# Fitting a minibinder to a tail completion protein

The target was a tail completion protein. Its binding site was a face of β-strands and adjoining loops, where valine, leucine and tyrosine side chains lay among polar and charged residues, many of them arginines.

Target sequence: MREADISKALGQYLMGMADAPPIYWENQNVPEGTARPYLSVQMVRVSRRNPDLAGGSAGTIARGYMQITIVSDLDQFATSAEETADAIAAYFVKGTKLEESGGKVTIMEAPSILPALRDGSDWRVPVQIDYWAS

The binder had 69 residues and met this face with two helices joined by a loop.

Starting binder sequence: MLSPREQAREQFRAIMRNHFKLIMRTIEEDPELSDEDIQEAFRDMIEYARKVRRWLKEWVEREEARLAQ

Here is the predicted structure of the unmutated complex.
């Protein structure tokens, strides 16, 4: 499965999530003054099986994770970044299968919610969505 | 209360532990994975670790400067 198709499958699924904050993709700048909260998305590749000559791209298995960072105000409303992180984790439940261009992306583990970081006036909570693609 | 350096250490550990776990699970569950595929995965992990360490170092510098005010 091509990396572009993996990103498309995961990204389209995220955009389908009810009440998701605005999403900024890996190559987009976040404009100064952008309202909080928002989601910042990064794709991280971990491994890829090289196909043999007979297998072509059909034998390719790719693994990695999509990192979704929730960027919110340090002193935010009742809806916290942690509640958003829990909603994302519940949305990308282990075993979710996504199809794109004849390939399949599977969520391999319950998403990991990483320790938050303060960055200026922002509160940043990373969520990692582990996948396999074939 | 964790210092900026302690928070960065914790963040680095969490990120890289998860990354390494995925490599190990890949090796354990895919018997057709070649030695070259494994080498590439570890090479990519090292490159990613350098990026994460650089980002966290910069964050620590900003946060320590903020706290010194």
């Amino acid at each position: 499965m091509r990396e572009a198709d993996i990103s498309k499958a995961l990204g389209q699924y995220l955009m389908g999530m009810a009440d998701a904050p605005p999403i900024y993709w890996e190559n987009q700048n976040v404009p100064e003054g952008t309202a909080r909260p928002y989601l910042s998305v990064q794709m991280v590749r971990v491994s890829r099986r090289n196909p043999d000559l007979a297998g072509g791209s059909a034998g390719t298995i790719a693994r990695g994770y999509m990192q979704i960072t929730i960027v919110s105000d340090l002193d935010q409303f009742a809806t916290s970044a942690e509640e958003t992180a829990d909603a994302i984790a519940a949305y990308f439940v282990k075993g979710t299968k996504l199809e794109e261009s004849g390939g399949k992306v599977t969520i391999m583990e319950a998403p990991s919610i990483l320790p938050a970081l303060r960055d200026g006036s922002d509160w940043r909570v990373p969520v990692q969505i582990d996948y396999w693609a074939s | 209360m964790l210092s900026p350096r302690e928070q960065a250490r914790e963040q680095f550990r969490a990120i890289m532990r998860n990354h390494f776990k995925l490599i190990m699970r890949t090796i354990e569950e895919d018997p057709e994975l070649s030695d070259e595929d494994i080498q590439e995965a570890f090479r990519d992990m090292i490159e990613y670790a350098r990026k994460v360490r650089r980002w966290l170092k910069e964050w620590v510098e900003r946060e320590e400067a903020r706290l010194a005010q």

All structures here were computed, and every statement about binding is a prediction from a modeled interface, not a measurement. Each mutant was made from, and compared with, the best design at that point, called the parent.

## Along helix 2

The first mutation, D44N, replaced an aspartate in the binder's helix 2 that had no steady contact with the target. It was predicted to stabilize the complex greatly, and this mutant became the parent. Asn44 formed a hydrogen bond to the backbone of target Val46. Elsewhere, binder Asp30 and Glu32 settled against target Arg49, and binder Tyr48 against target Tyr65. An amide probably suited this spot because it can donate a hydrogen bond and costs less than a carboxylate to pull partly out of water.

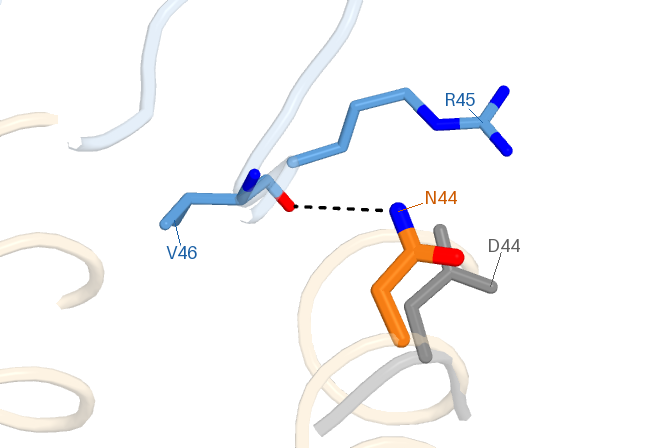
D44N beside target Arg45 and Val46, with the old side chain in gray, the new one in orange and the target's residues in blue. The close-ups each come from a single predicted structure, whose polar contacts are dashed; the text counts only contacts that most of the models share.

N44H then exchanged that asparagine, with its bond to the target Val46 backbone, for histidine. The mutant underperformed in silico, so Asn44 stayed. His44 only grazed target Arg45 and Val46, while binder Tyr48 lost its packing against target Tyr65, as did binder Trp55 against target Arg124. The larger ring may have been unable to sit where the amide had.

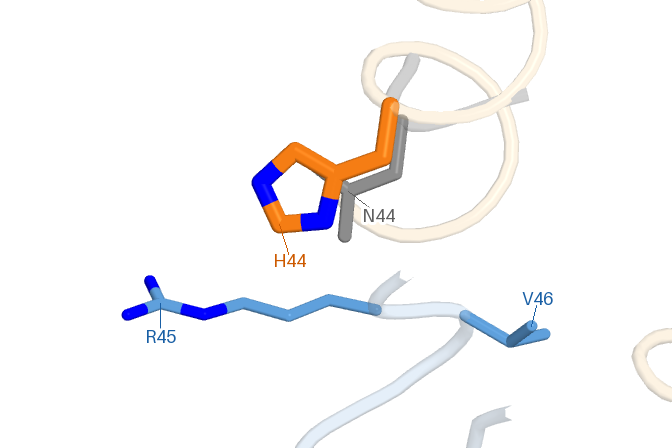
N44H, shown with target Arg45 and Val46.

Near the end of helix 2, E64L put leucine in place of a glutamate with no lasting target partner. Predicted binding was essentially unchanged, and the mutation was not kept. Leu64 found no partner either, which probably explains why trading a charge for a hydrophobic group mattered so little.

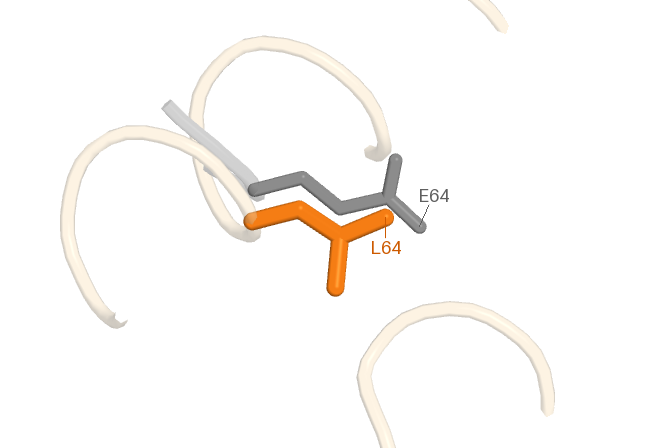
E64L, with no target residue close enough to be drawn.

A41L enlarged a helix 2 alanine that lightly brushed target Val46 and Ser47. This was expected to hurt badly, and the parent kept Ala41. Leu41 did rest against Ser47, but binder Glu32 and Asp37 stopped packing against target Arg49, and binder Tyr48 lost a hydrogen bond to target Gln42. The extra bulk likely propped the helix away from the strands.

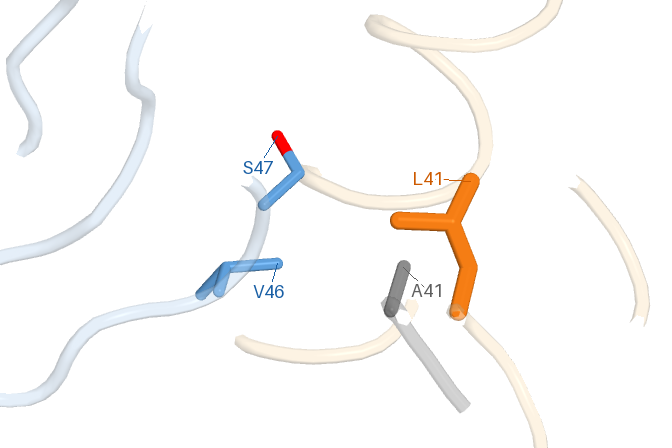
A41L next to target Val46 and Ser47.

## Helix 1 across the strands

Binder His19 lay against target Val46 and Tyr65 and hydrogen-bonded to the latter. Replacing it through H19Y was predicted to destabilize the complex, so histidine remained. Tyr19 contacted target Val44 and Val46 and bonded to the backbone of target Arg45, while the hydrogen bond with Tyr65 passed to binder Tyr48, which lost its own to target Gln42. Packing also disappeared between binder Glu32 and target Arg49, and between binder Trp55 and target Arg124. Accommodating the longer side chain apparently cost more than its new contacts repaid.

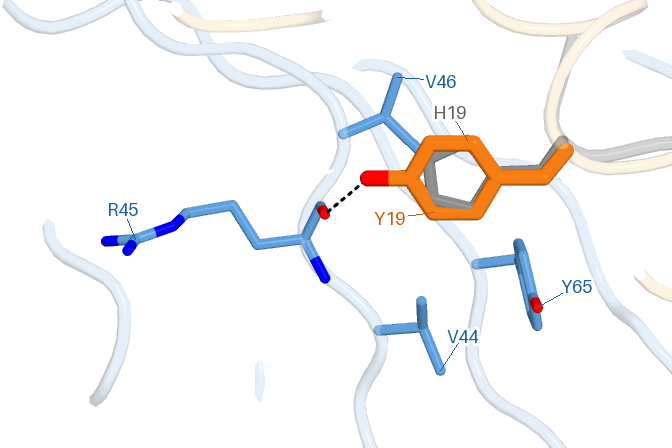
H19Y among target Val44, Arg45, Val46 and Tyr65.

Next door, N18R changed an asparagine that was hydrogen-bonded to target Gln128. This mutant outperformed the parent in silico and took its place. Arg18 kept that bond, added one to target Ser112, packed against both residues and formed a salt bridge with target Asp130. Its reach and positive charge probably outweighed the packing lost between binder Ile23 and target Val46, and between binder Asp37 and target Arg49.

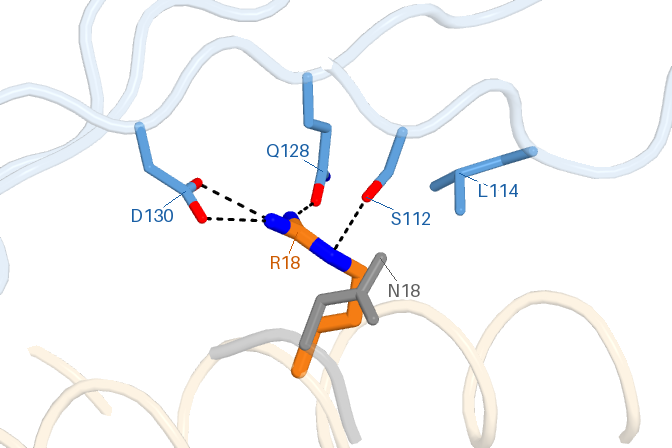
N18R with target Ser112, Leu114, Gln128 and Asp130.

## The loop and helix 2 beside the target's arginines

In the binder's loop, E32N shortened and neutralized a glutamate that leaned on target Arg49 and Ala58. The mutant came out about level in silico and was set aside. Asn32 touched the same residues, suggesting that this contact did not depend on a negative charge.

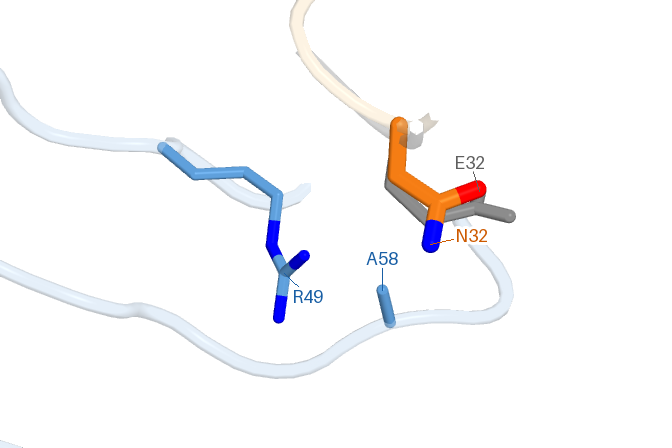
E32N near target Arg49 and Ala58.

N44D restored the original aspartate in a parent where Asn44 now made only glancing contact with target Arg45 and Val46. A large destabilization was predicted, and asparagine was retained. The loss came even though Asp44 formed a salt bridge with Arg45. Since the earlier backbone bond was absent from this parent, that bond alone could not explain asparagine's advantage. A preference for a compact, uncharged side chain would fit asparagine, histidine and aspartate alike, with the salt bridge perhaps failing to repay the cost of stripping water from the charges.

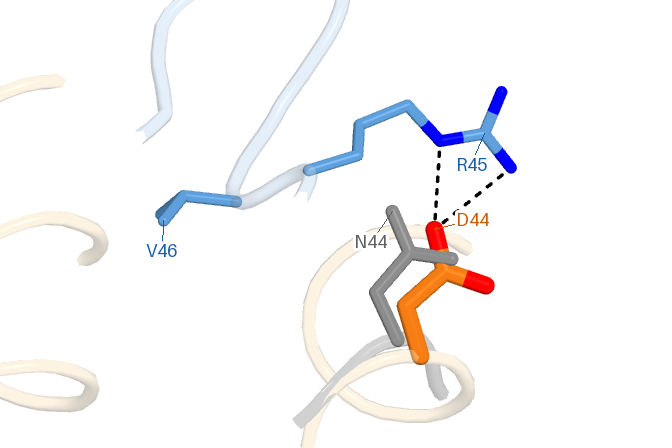
N44D alongside target Arg45 and Val46.

At the far end of helix 2, binder Arg66 rested against target Arg118, bringing two positive charges together. The charge reversal R66D was expected to hurt and was not carried forward. Asp66 made no steady target contact, and binder Glu63 ended up near the similarly charged target Asp119. Aspartate was probably too short to pair with Arg118, so it gave up arginine's packing without earning a salt bridge.

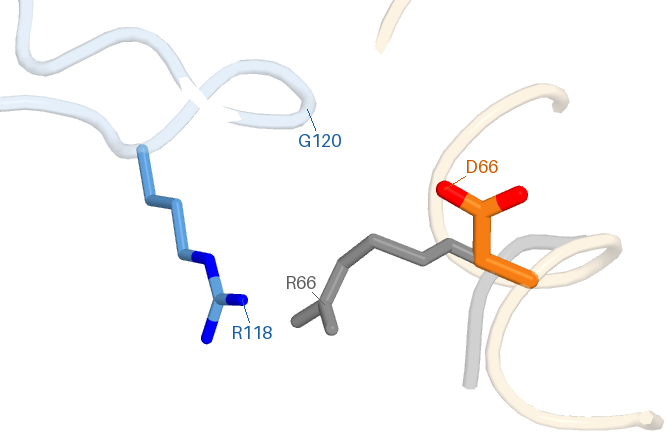
R66D, shown with target Arg118 and Gly120.

D37Y placed an aromatic ring early in helix 2, where the aspartate had hydrogen-bonded to target Asn50. The mutant underperformed by a wide margin in silico and was dropped. Tyr37 lay against target Arg48 and Arg49 and bonded to the Asn50 backbone. Binder Trp59 gained contact with target Arg118, while binder Glu32 lost its packing against Arg49. These contacts did not readily explain so large a loss, though removing a negative charge beside the arginines may have contributed.

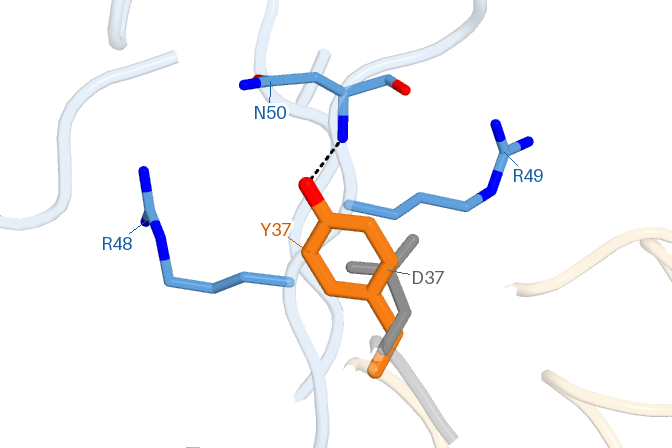
D37Y beside target Arg48, Arg49 and Asn50.

The neighboring mutation E36Q neutralized a glutamate that had no consistent contact with the target. It was expected neither to help nor to hurt, and the parent stood. Gln36 was equally unengaged, so the charge here seemed to matter little.

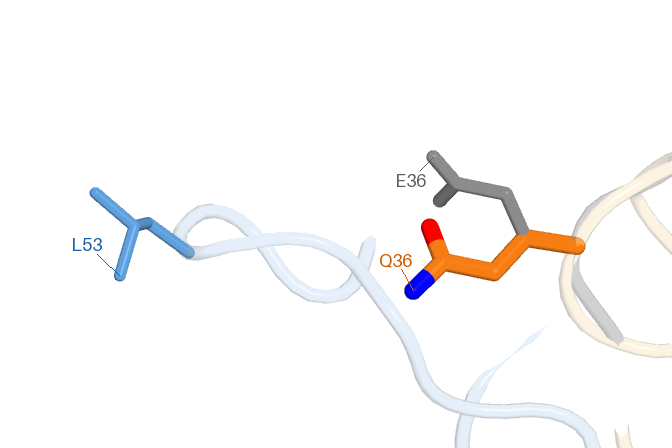
E36Q with target Leu53.

L33A trimmed a loop leucine that sat against target Arg49. The complex was predicted to be strongly destabilized, and Leu33 was kept. Ala33 hardly reached the arginine, although binder Thr26 picked up packing and a hydrogen bond with target Ser47. Arginine has a hydrocarbon stem as well as a charged tip, and leucine likely gave it a nonpolar surface that alanine was too small to supply.

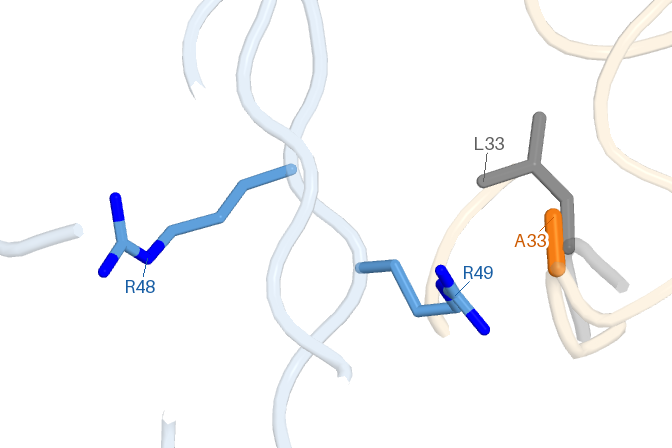
L33A next to target Arg48 and Arg49.

One residue along, S34T added a methyl group to a loop serine without a steady target partner. The prediction hardly moved, so serine stayed. Thr34 also remained out of contact, presumably leaving the methyl group nothing on the target to pack against.

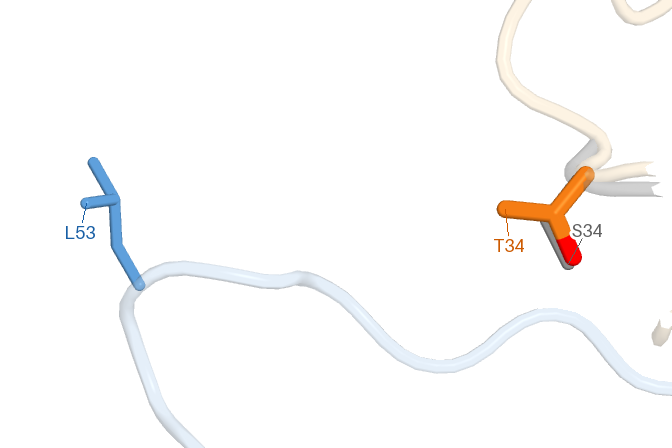
S34T, shown with target Leu53.

A41F revisited binder Ala41, which in this parent nestled against target Ser47. Phenylalanine was expected to hurt severely and was rejected. The mutant could not be placed reliably on the target, so there were no new contacts to interpret. Together with the leucine result, this suggested that position 41 had little room to spare.

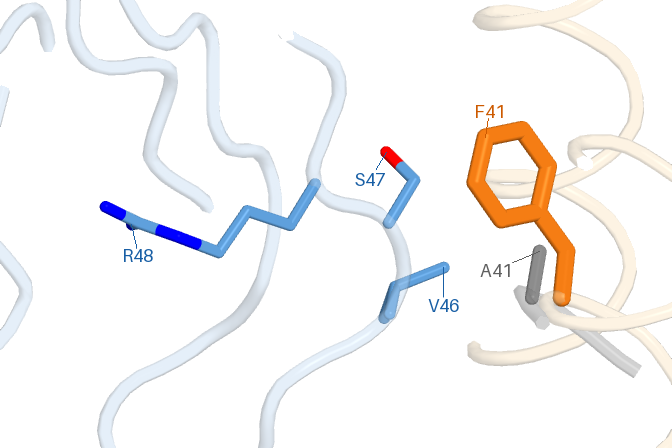
A41F with target Val46, Ser47 and Arg48.

## Around target Leu117 and Asp119

R62K swapped one positive residue for another in helix 2, where Arg62 formed a salt bridge with target Asp119. In silico, the mutant underperformed heavily, and arginine remained. Lys62 still made the salt bridge, so the contacts did not account for the result. Arginine's broad, flat head can engage a carboxylate in ways that lysine cannot, which is one possible reason.

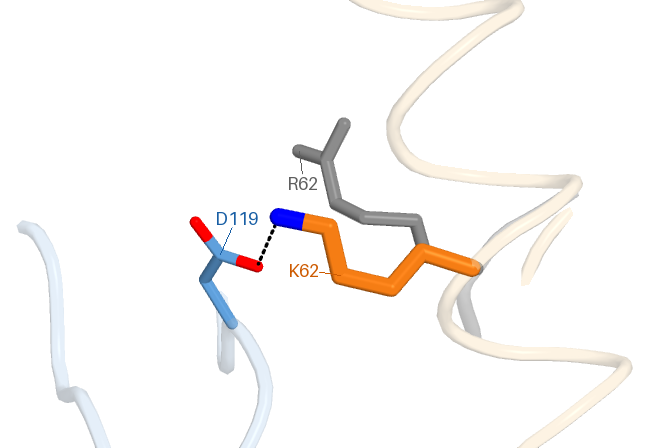
R62K beside target Asp119.

Binder Trp59, also in helix 2, lay against target Leu117 and Asp119 and hydrogen-bonded to the backbone of target Arg118. Shrinking it with W59V was expected to help, and this mutant became the parent. Val59 gave up the hydrogen bond but still touched Leu117 and Asp119. On helix 1, binder Gln7 now bonded to the Arg118 backbone, binder Gln11 met target Pro126, and binder Ala14 met target Pro115. Removing the bulky ring may have let helix 1 settle closer to the target.

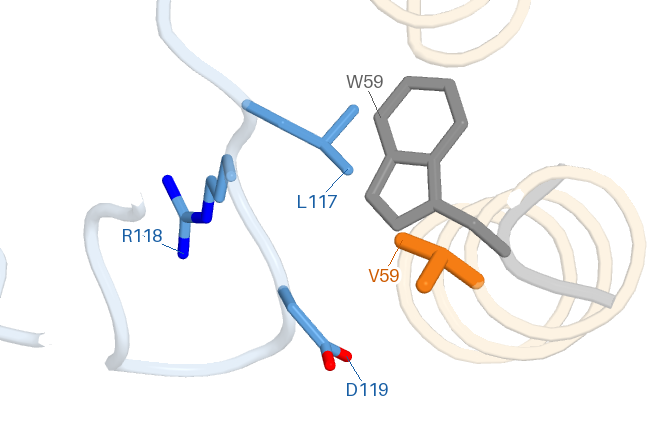
W59V among target Leu117, Arg118 and Asp119.

Q11Y replaced a helix 1 glutamine that bonded to the backbone of target Pro115 and rested on target Leu117 and Pro126. The mutant roughly matched the parent in silico and was not adopted. Tyr11 preserved the packing and hydrogen-bonded to target Gln67 instead. Binder Gln7 gained packing against target Leu117 and Arg118, and binder Arg18 against target Leu114. These gains may simply have balanced the lost backbone bond.

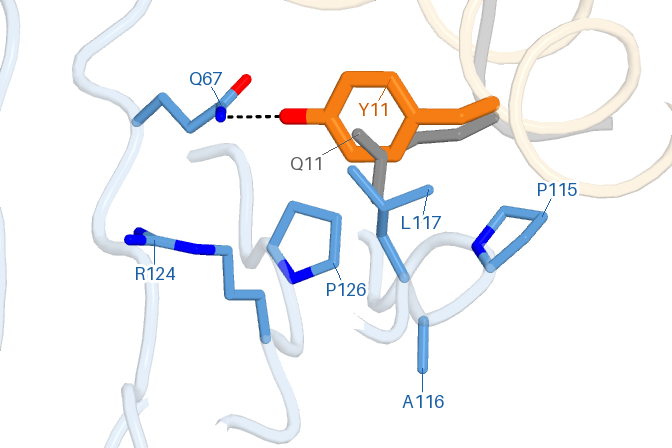
Q11Y with target Gln67, Pro115, Ala116, Leu117, Arg124 and Pro126.

## The whole interface

The best design carried D44N, N18R and W59V. It far outperformed the starting binder in silico, and its interface was modeled with confidence.

Final binder sequence: MLSPREQAREQFRAIMRRHFKLIMRTIEEDPELSDEDIQEAFRNMIEYARKVRRWLKEVVEREEARLAQ

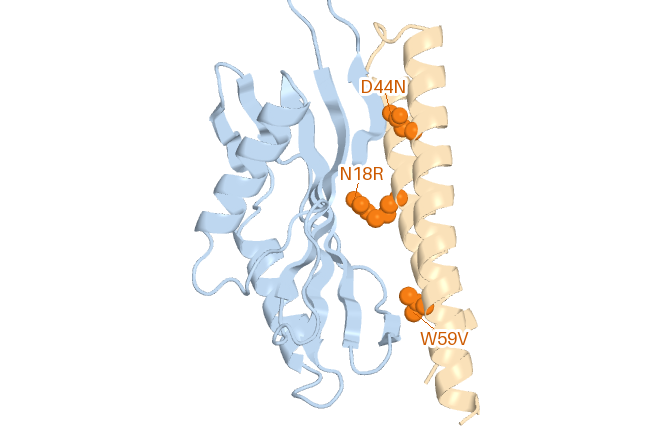
The whole final complex, with the target in pale blue, the binder in pale orange and the side chains that differ from the start as orange spheres.

On helix 1, the predictions favored arginine at position 18, reaching target Ser112, Gln128 and Asp130, and histidine over tyrosine at 19, which joined binder Leu22 against target Val46 and Tyr65. Position 11 accepted glutamine or tyrosine. Around the loop, they favored leucine at 33 against target Arg49, which also paired with binder Asp30 and Glu32, although position 32 tolerated asparagine.

On helix 2, they favored a small alanine at 41, valine over tryptophan at 59, and arginine at both 62 and 66. They also preferred aspartate at 37 and a compact, neutral asparagine at 44, though neither held a steady contact in the final model. Binder Tyr48 covered target Gln42 and Val44, and binder Trp55 and Leu56 covered target Leu117, but these positions were never varied.

The changes most worth avoiding, by these predictions, were bulk at 41, aspartate at 44, tyrosine at 37, truncation at 33 and lysine at 62. Mutations at the noncontacting positions 34, 36 and 64 offered no computed gain.